# Mutations in a nanobody directed at an anti-sigma factor antagonist

The target, an anti-sigma factor antagonist from Bacteroidaceae: MNVAIIQNGEETVAKVDGRLDTLSATELGDSLSAYTCTPQINLVLDCSGLEYISSAGLRILLMLHKSIVSKKGKFILRHLNPEVKSVFDMTGFSQILTLE

The starting binder, a 126-residue nanobody (VHH): QVQLVESGGGPVEAGGSLRLSCAASGRTSSIKSMAWFRQAPGKEREFLSVLNWKDGSTSIADSVKGRFTMSRDPAKITVYLQMNGLKPEDTAVYYCAASPYSARGMGGMEELYDDWGQGTQVTVSS

Backbone model:
């Protein structure tokens, strides 16, 4: 799994490519830890290259969300493909996370 | 802050029944779901059931389906776990948990729950 981070105006954009599974979920959490500690961060996860998500991946996204929101930040996921989006719908994560 | 207090545990003989209660106090307006978990000695914590507060709908783990039932008292912020046909393997500490999120297919994800009770011991003798 690859993660590329850029600033786009006020947004910090993390582009993720590949699979979000047990191992890559840990790597994603580590890669983003500095940003989840930043008060009022506006963090966007660009999921246009995300092909698969496991339950471990969903758990990491929830933990990132809770950390960011607790510091008055915003956490937004963009460009989920239909197959991955359906996992979020089926599990109820669509109601917790901000998907655009 | 939400405080959760479980009660109703204790010793019971195999085949018996118990009803656990969990009363919530504090900032209870933030609660969107409440759940029961248990932890047997030497095992990981196990999800049992979750109730979504808005509509009262429940989901129950397959391992206890048909024997355990979750319910609520909407006049008090209180949930119950009715446990029937108890077996020695049901011996565990039973925990109540509360979440600011509605739980659908993910009620077993412990990270969903911000507040946890101290637990109540259930001991089922053979």

The site is mostly helical. On one side the target offers Ser55, Leu58, Arg59, Leu62, Met63, His65 and Lys66, and on the other Asp89, Met90, Thr91, Phe93, Gln95 and Ile96, with Gly92 in a loop. The nanobody meets this mix of greasy and charged side chains with its CDR3 loop.

Every structure and binding outcome here is computed, and none is measured. Numbering runs sequentially along each chain, without an antibody scheme, and residues belong to the binder unless called the target's. Each variant is made from the running best, initially the starting binder, and compared with it.

1. Suppose Tyr101Trp/Arg104Asn were present. Would the nanobody become a poorer binder? Yes, it is predicted to be poorer, and the starting binder stays the running best. Tyr101 packs against the target's Ile96, while Arg104 only grazes the target's Thr91, Gly92 and Gln95. The variant cannot be placed reliably, so its contacts are unknown. Tryptophan's larger ring may fit badly, but the two mutations cannot be judged separately.

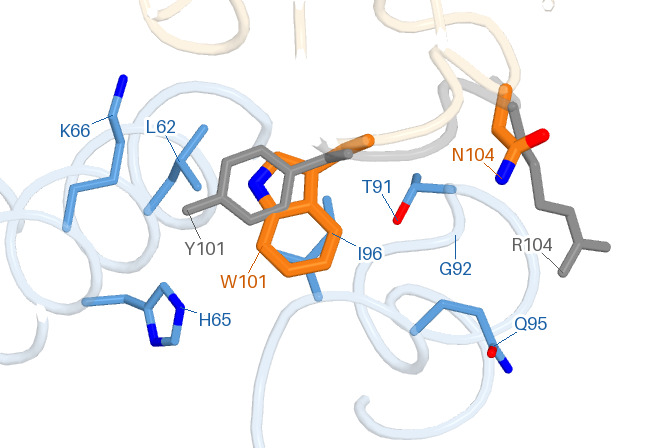
Tyr101Trp/Arg104Asn near the target's Leu62, Thr91, Gly92 and Ile96, with old side chains in gray, new ones in orange and target residues in blue. Only one of the repeated predictions is pictured each time, with dashes for its possible hydrogen bonds; only those that persist from model to model count as bonds in the text.

2. What is the impact of Leu112Phe/Tyr113Leu on binding strength? Predicted strength falls sharply, and the pair is dropped. Leu112 rests on the target's Leu62, and Tyr113 brushes the target's Lys66. No dependable arrangement emerges for the variant. A rigid phenyl ring might crowd a spot that suits leucine, or the tyrosine might be needed to shape the loop.

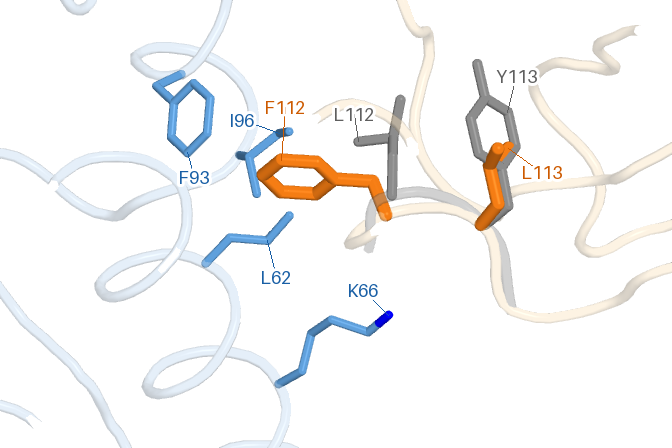
Leu112Phe/Tyr113Leu laid onto the earlier design's pose, beside the target's Leu62, Lys66 and Phe93.

3. What would you expect Tyr101Asp/Leu112Lys to do to binding, if anything? Weaken it greatly, according to the model, so neither mutation is kept. The original side chains cover the target's Ile96 and Leu62, and with the replacements the complex becomes uncertain. Both put a charge against a hydrophobic surface, where shedding water is probably costly.

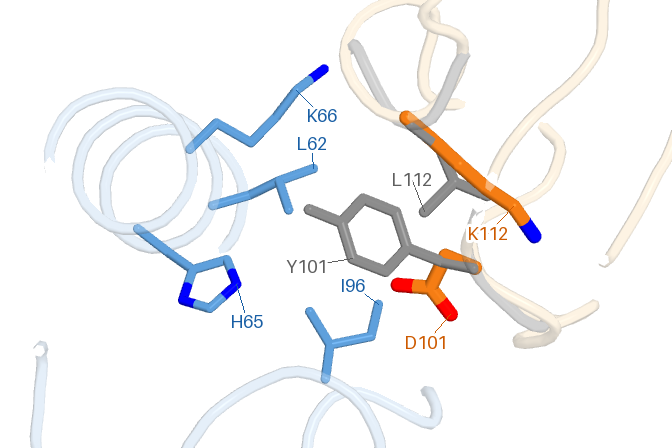
Tyr101Asp/Leu112Lys overlaid on the earlier design's pose, with the target's Leu62, His65, Lys66 and Ile96.

4. Suppose Arg104Phe were present. Would binding suffer? No, it is predicted to be about as good as before, and the running best stands. Arginine's light touch on the target's Thr91, Gly92 and Gln95 gives way to phenylalanine packing on the target's Gly92. Trading a charge for a ring with so little effect suggests a tolerant position.

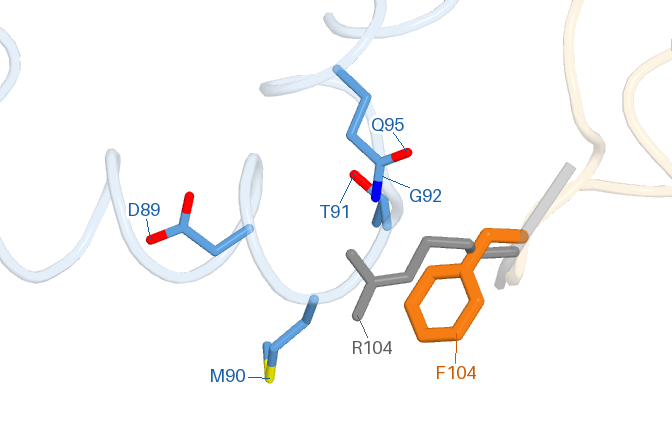
Arg104Phe beside the target's Thr91, Gly92 and Gln95.

5. Identify the impact of Arg104Ala/Tyr113Thr. Computed binding strength decreases greatly, and the variant is set aside. Neither original residue does more than skim the target, and the variant has no trustworthy placement, so contacts do not explain the loss. Since position 104 accepts phenylalanine, suspicion leans toward Tyr113, which may support the loop, though alanine at 104 is not cleared.

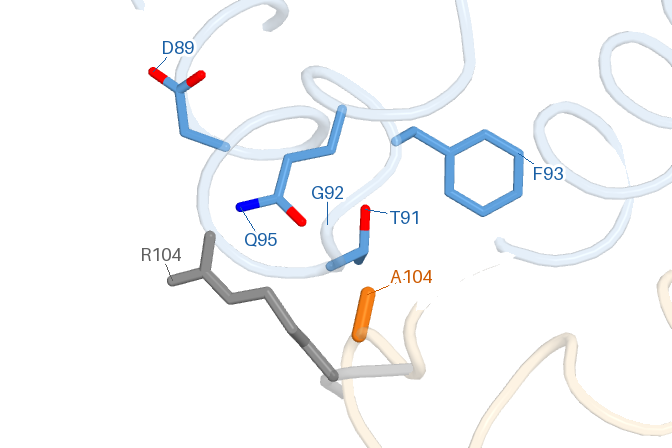
Arg104Ala laid onto the earlier design's pose, near the target's Thr91, Gly92 and Gln95.

6. What might Tyr101Leu/Glu111Phe do to the strength of binding? The prediction is a severe weakening, and the pair is discarded. Glu111 packs on the target's Arg59 and Met63, forms a salt bridge with that arginine, and hydrogen-bonds through backbone to the target's Lys66. The model cannot settle on a complex for the variant. Phenylalanine cannot supply the salt bridge, and leucine may not replace the ring on the target's Ile96; either could matter.

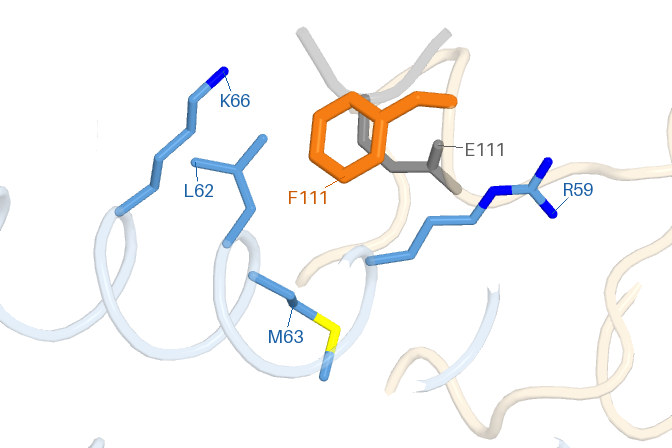
Glu111Phe among the target's Arg59, Leu62, Met63 and Lys66.

7. If Tyr101Arg/Asp114Arg were present, would the nanobody bind more poorly? Yes, far more poorly in the prediction, and the running best is unchanged. Asp114 forms a salt bridge with the target's Lys66, and Tyr101 lies on the target's Ile96. The variant's position is unresolved. Plausibly, arginine at 114 turns attraction into repulsion, while arginine at 101 brings charge to a greasy patch.

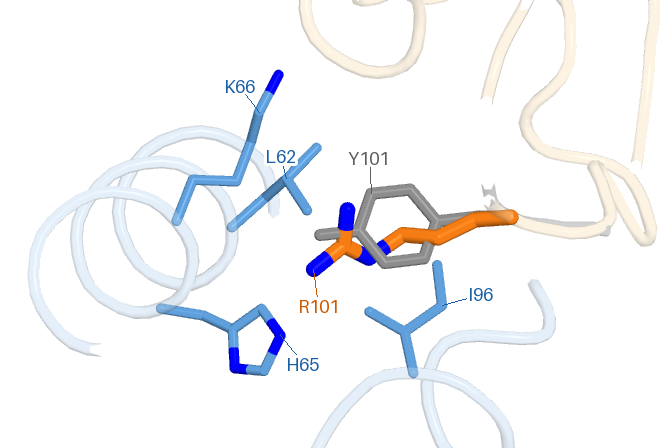
Tyr101Arg superimposed on the earlier design's pose, with the target's Leu62, His65, Lys66 and Ile96.

8. How does Ser102Asn/Arg104Lys affect binding strength? Predicted strength increases, and this variant becomes the running best. Asn102 grazes the target's Gln95, just as serine does. Lys104 packs on the target's Gly92, which arginine only brushes, and Tyr101 gains packing on the target's Leu62. The loop may be seated more snugly, although neither mutation can claim the gain alone.

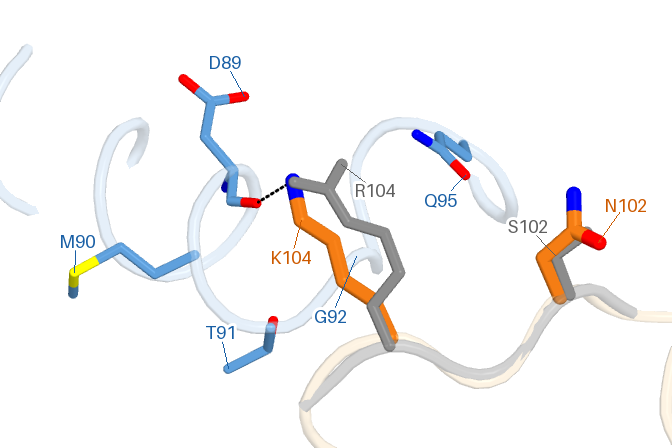
Ser102Asn/Arg104Lys near the target's Thr91, Gly92 and Gln95.

9. What would you expect Ala103Val to do, if anything? Strengthen binding, by the model's estimate, and it joins Asn102 and Lys104 in the running best. Neither alanine nor valine makes steady contact with the target, so direct contacts do not account for the gain. Valine's branched side chain may restrict the loop to a useful shape.

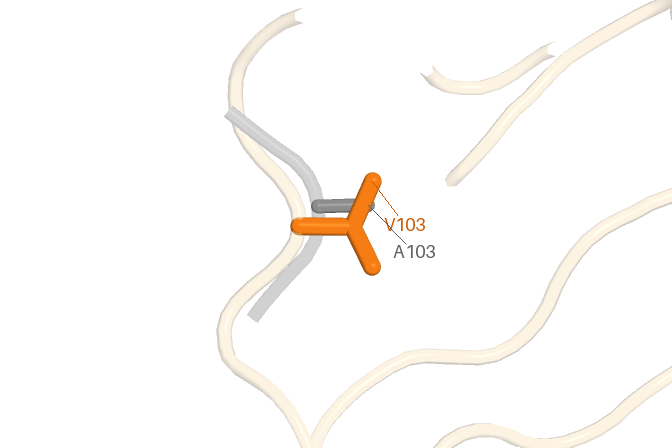
Ala103Val, with no target residue close enough to be drawn.

10. Suppose Tyr101Ser/Asp114Asn were present. Would this be a poorer binder? Yes, a much poorer one is predicted, and it is not carried forward. In the running best, Tyr101 lies against the target's Leu62, His65 and Ile96, and Asp114 pairs with the target's Lys66. No reliable complex is found for the variant. Serine is probably too small to cover that patch, and asparagine keeps aspartate's shape without its charge.

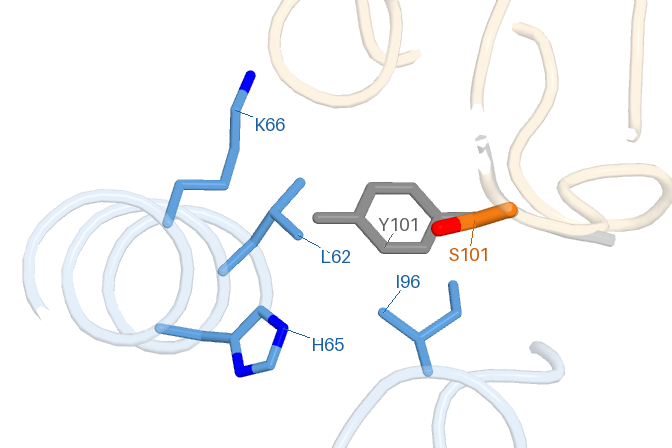
Tyr101Ser laid onto the earlier design's pose, facing the target's Leu62, His65 and Ile96.

11. Identify the impact of Lys104Gln/Gly105Asn. Modelled binding strength is essentially unaffected, so the running best stays. At 104, a faint contact with the target's Gln95 shifts to the target's Thr91. Gly105 has a backbone-to-backbone hydrogen bond with that threonine, whereas Asn105 merely brushes it and the target's Met90. The bond appears dispensable, at least in this combination.

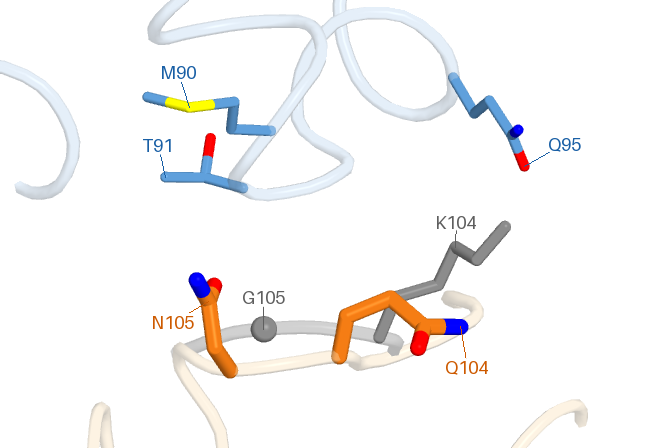
Lys104Gln/Gly105Asn beside the target's Met90, Thr91 and Gln95.

12. What should Lys54Ser/Lys104Arg do to the strength of binding? Probably nothing much, the model indicates, and both lysines are retained. Position 54, in CDR2, has no steady target contact with either side chain. The restored Arg104 packs on the target's Gly92, where lysine in the running best just grazes the target's Gln95. This hints that lysine at 104 is not, by itself, the source of the gain in variant 8.

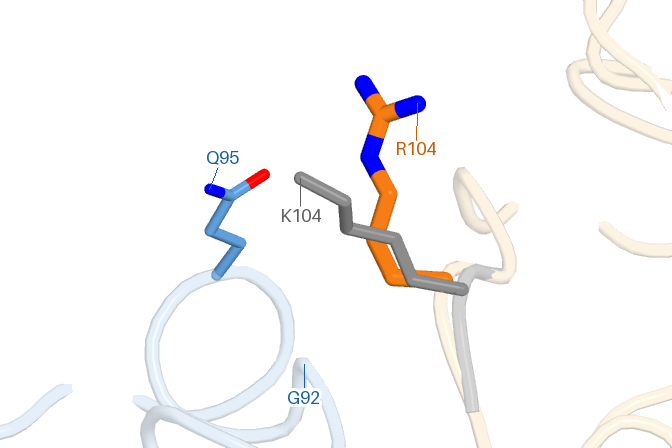
Lys104Arg next to the target's Gly92 and Gln95.

13. With Glu111Asp/Asp114Ser present, would the nanobody become a poorer binder? Yes, its predicted binding is far weaker, and the pair is rejected. The original acids form salt bridges with the target's Arg59 and Lys66, and the variant cannot be positioned with confidence. Aspartate keeps the charge at 111 but may be too short to reach, while serine removes the charge at 114 altogether.

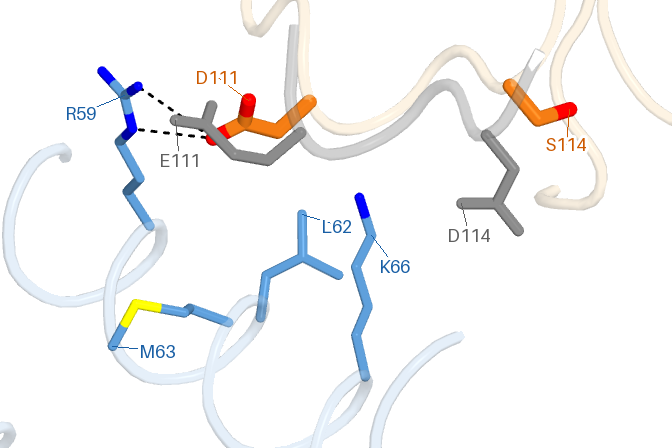
Glu111Asp/Asp114Ser with the target's Arg59, Met63 and Lys66.

14. What is the impact of Tyr101Phe/Leu112Tyr? Computed binding strength drops steeply, and the running best holds. Both original residues press on the target's Leu62, with Tyr101 also reaching the target's His65 and Ile96. The variant's contacts cannot be read reliably. Phenylalanine removes only a hydroxyl, so the bulky ring at 112 is a tempting explanation, but the pair does not establish that.

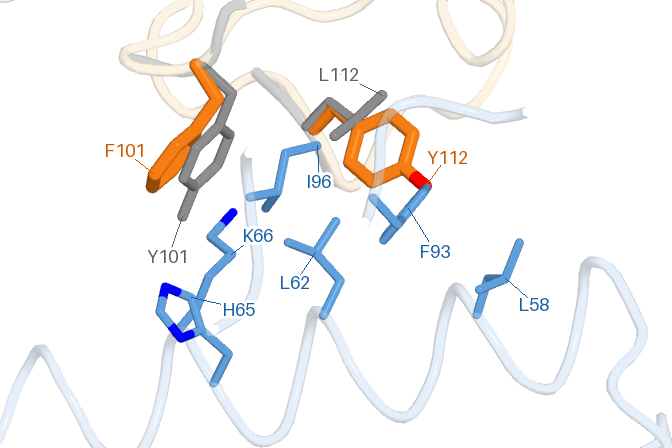
Tyr101Phe/Leu112Tyr overlaid on the earlier design's pose, near the target's Leu62, His65, Phe93 and Ile96.

15. What would you expect of Leu112Ile/Asp114Glu? Much weaker binding is predicted, and neither mutation is adopted. Ile112 only skims the target's Leu62, on which leucine packs, and Glu114 loses the salt bridge to the target's Lys66 with no steady contact in its place. Tyr101 also comes off that leucine, and Gly105 loses its hydrogen bond to the target's Thr91. In exchange, Val103 packs on the target's Phe93 and Lys104 bonds backbone to backbone with the target's Thr91, but this is evidently not enough. Branching and length seem to matter here even when the chemistry is conserved.

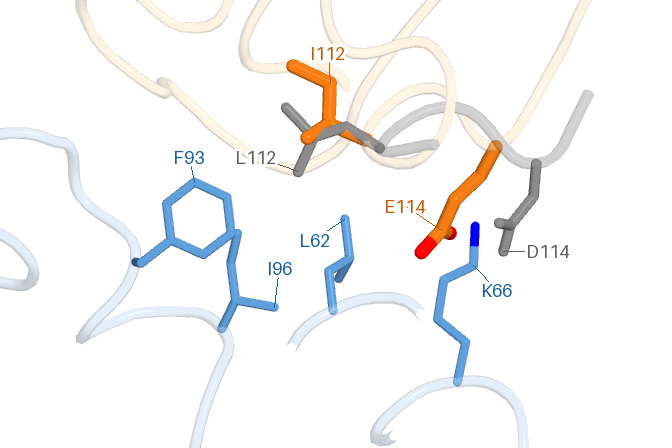
Leu112Ile/Asp114Glu beside the target's Leu62, Lys66 and Phe93.

16. Suppose Gly105Tyr/Leu112Phe were present. Would binding be poorer? Yes, far poorer by prediction, so the running best remains. Gly105 hydrogen-bonds to the backbone of the target's Thr91, and Leu112 sits on the target's Leu62. The variant yields no convincing complex. A ring at 112 again accompanies a large loss, though tyrosine could also be too bulky for 105.

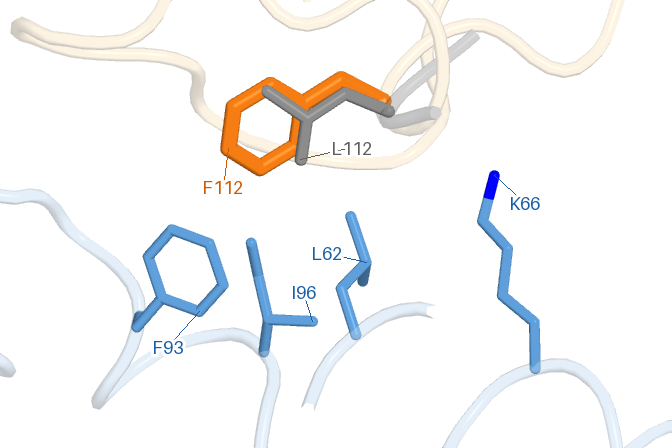
Leu112Phe near the target's Leu62, Phe93 and Ile96.

17. Identify the impact of Tyr101Thr. Predicted binding strength decreases greatly, and tyrosine is kept. Its ring spans the target's Leu62, His65 and Ile96, and with threonine the nanobody has no dependable placement. Here the loss belongs to position 101 alone. A short, polar side chain probably cannot cover the same surface.

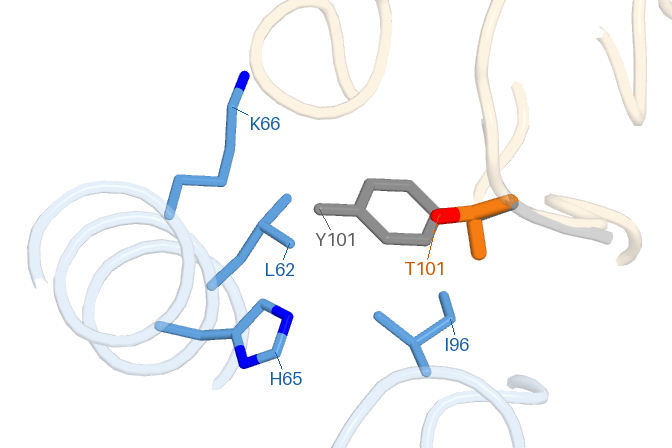
Tyr101Thr laid onto the earlier design's pose, with the target's Leu62, His65 and Ile96.

18. What would Glu111Leu/Leu112Phe do to binding, if anything? It is expected to weaken it severely, and the variant is dropped. The originals hold the target's Arg59, Met63 and Leu62, while the variant's arrangement is uncertain. Leucine could offer packing at 111 but no salt bridge, and phenylalanine may crowd the neighboring spot. Their shares of the loss cannot be separated.

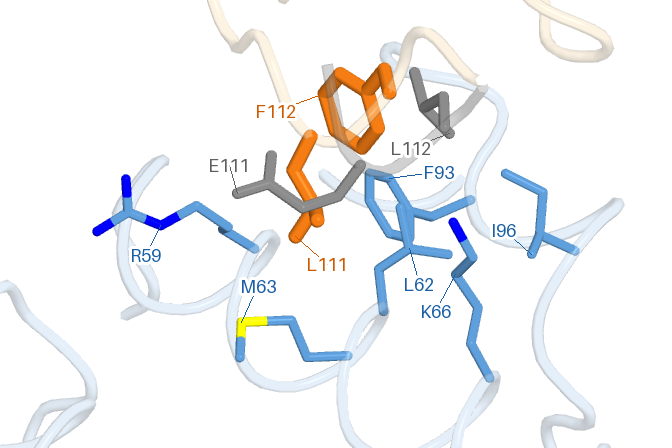
Glu111Leu/Leu112Phe among the target's Arg59, Leu62, Met63 and Lys66.

19. Suppose Asn102Arg/Gly105Thr were present. Would the nanobody become a poorer binder? No, it is predicted to be a better one, and it becomes the running best. Arg102 lightly touches the target's Ile96 as well as the target's Gln95, which asparagine already grazes. Thr105 gives up glycine's backbone hydrogen bond and brushes the target's Met90 and Thr91. Meanwhile Lys104 gains a hydrogen bond to the backbone of the target's Asp89 and packs on the target's Thr91. The pair may work by repositioning that lysine, though neither mutation is tested alone.

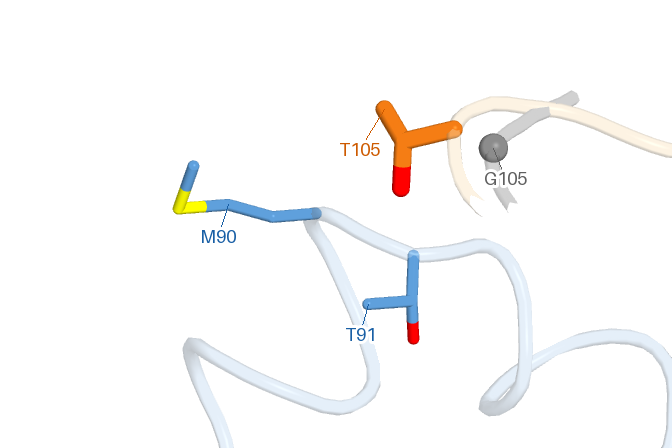
Gly105Thr beside the target's Met90 and Thr91.

The best design overall is variant 19, which is predicted to bind far better than the starting nanobody and has a confidently modelled interface. Relative to the start, it carries Ser102Arg/Ala103Val/Arg104Lys/Gly105Thr.

Its sequence: QVQLVESGGGPVEAGGSLRLSCAASGRTSSIKSMAWFRQAPGKEREFLSVLNWKDGSTSIADSVKGRFTMSRDPAKITVYLQMNGLKPEDTAVYYCAASPYRVKTMGGMEELYDDWGQGTQVTVSS

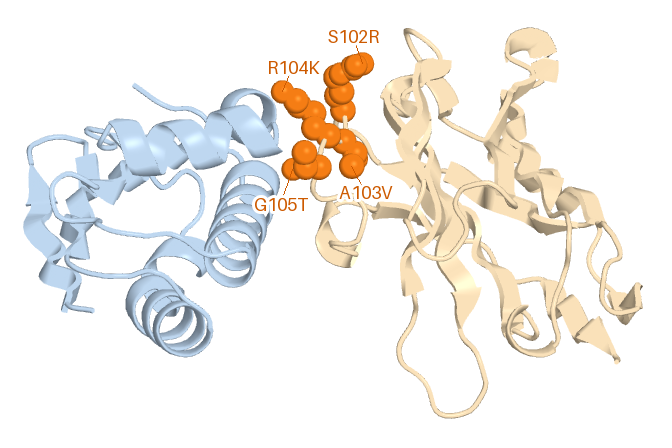
The whole final complex, with the target in pale blue, the binder in pale orange and the side chains that differ from the start as orange spheres.

For this target, the predictions favor a hydrophobic core flanked by acids. Tyr101 covers the target's Leu62 and Ile96, and Leu112 packs on the same leucine. Glu111 and Asp114 pair with the target's Arg59 and Lys66, respectively. Every variant that alters any of these positions fares worse, although only Tyr101 is mutated alone. Met106 lies on the target's Ser55, Thr91 and Phe93, and Met109 on the target's Leu58, Arg59 and Phe93. Their flexible, nonpolar side chains look well suited, but no alternatives are tested.

The predicted gains come from positions 102 to 105, where the favored combination is arginine, valine, lysine and threonine, with Lys104 reaching the backbone of the target's Asp89. The predictions argue against small or charged residues at 101, rings or charge at 112, and changing the charge or length of either acid. They also suggest leaving Tyr113 in place despite its faint contact with the target.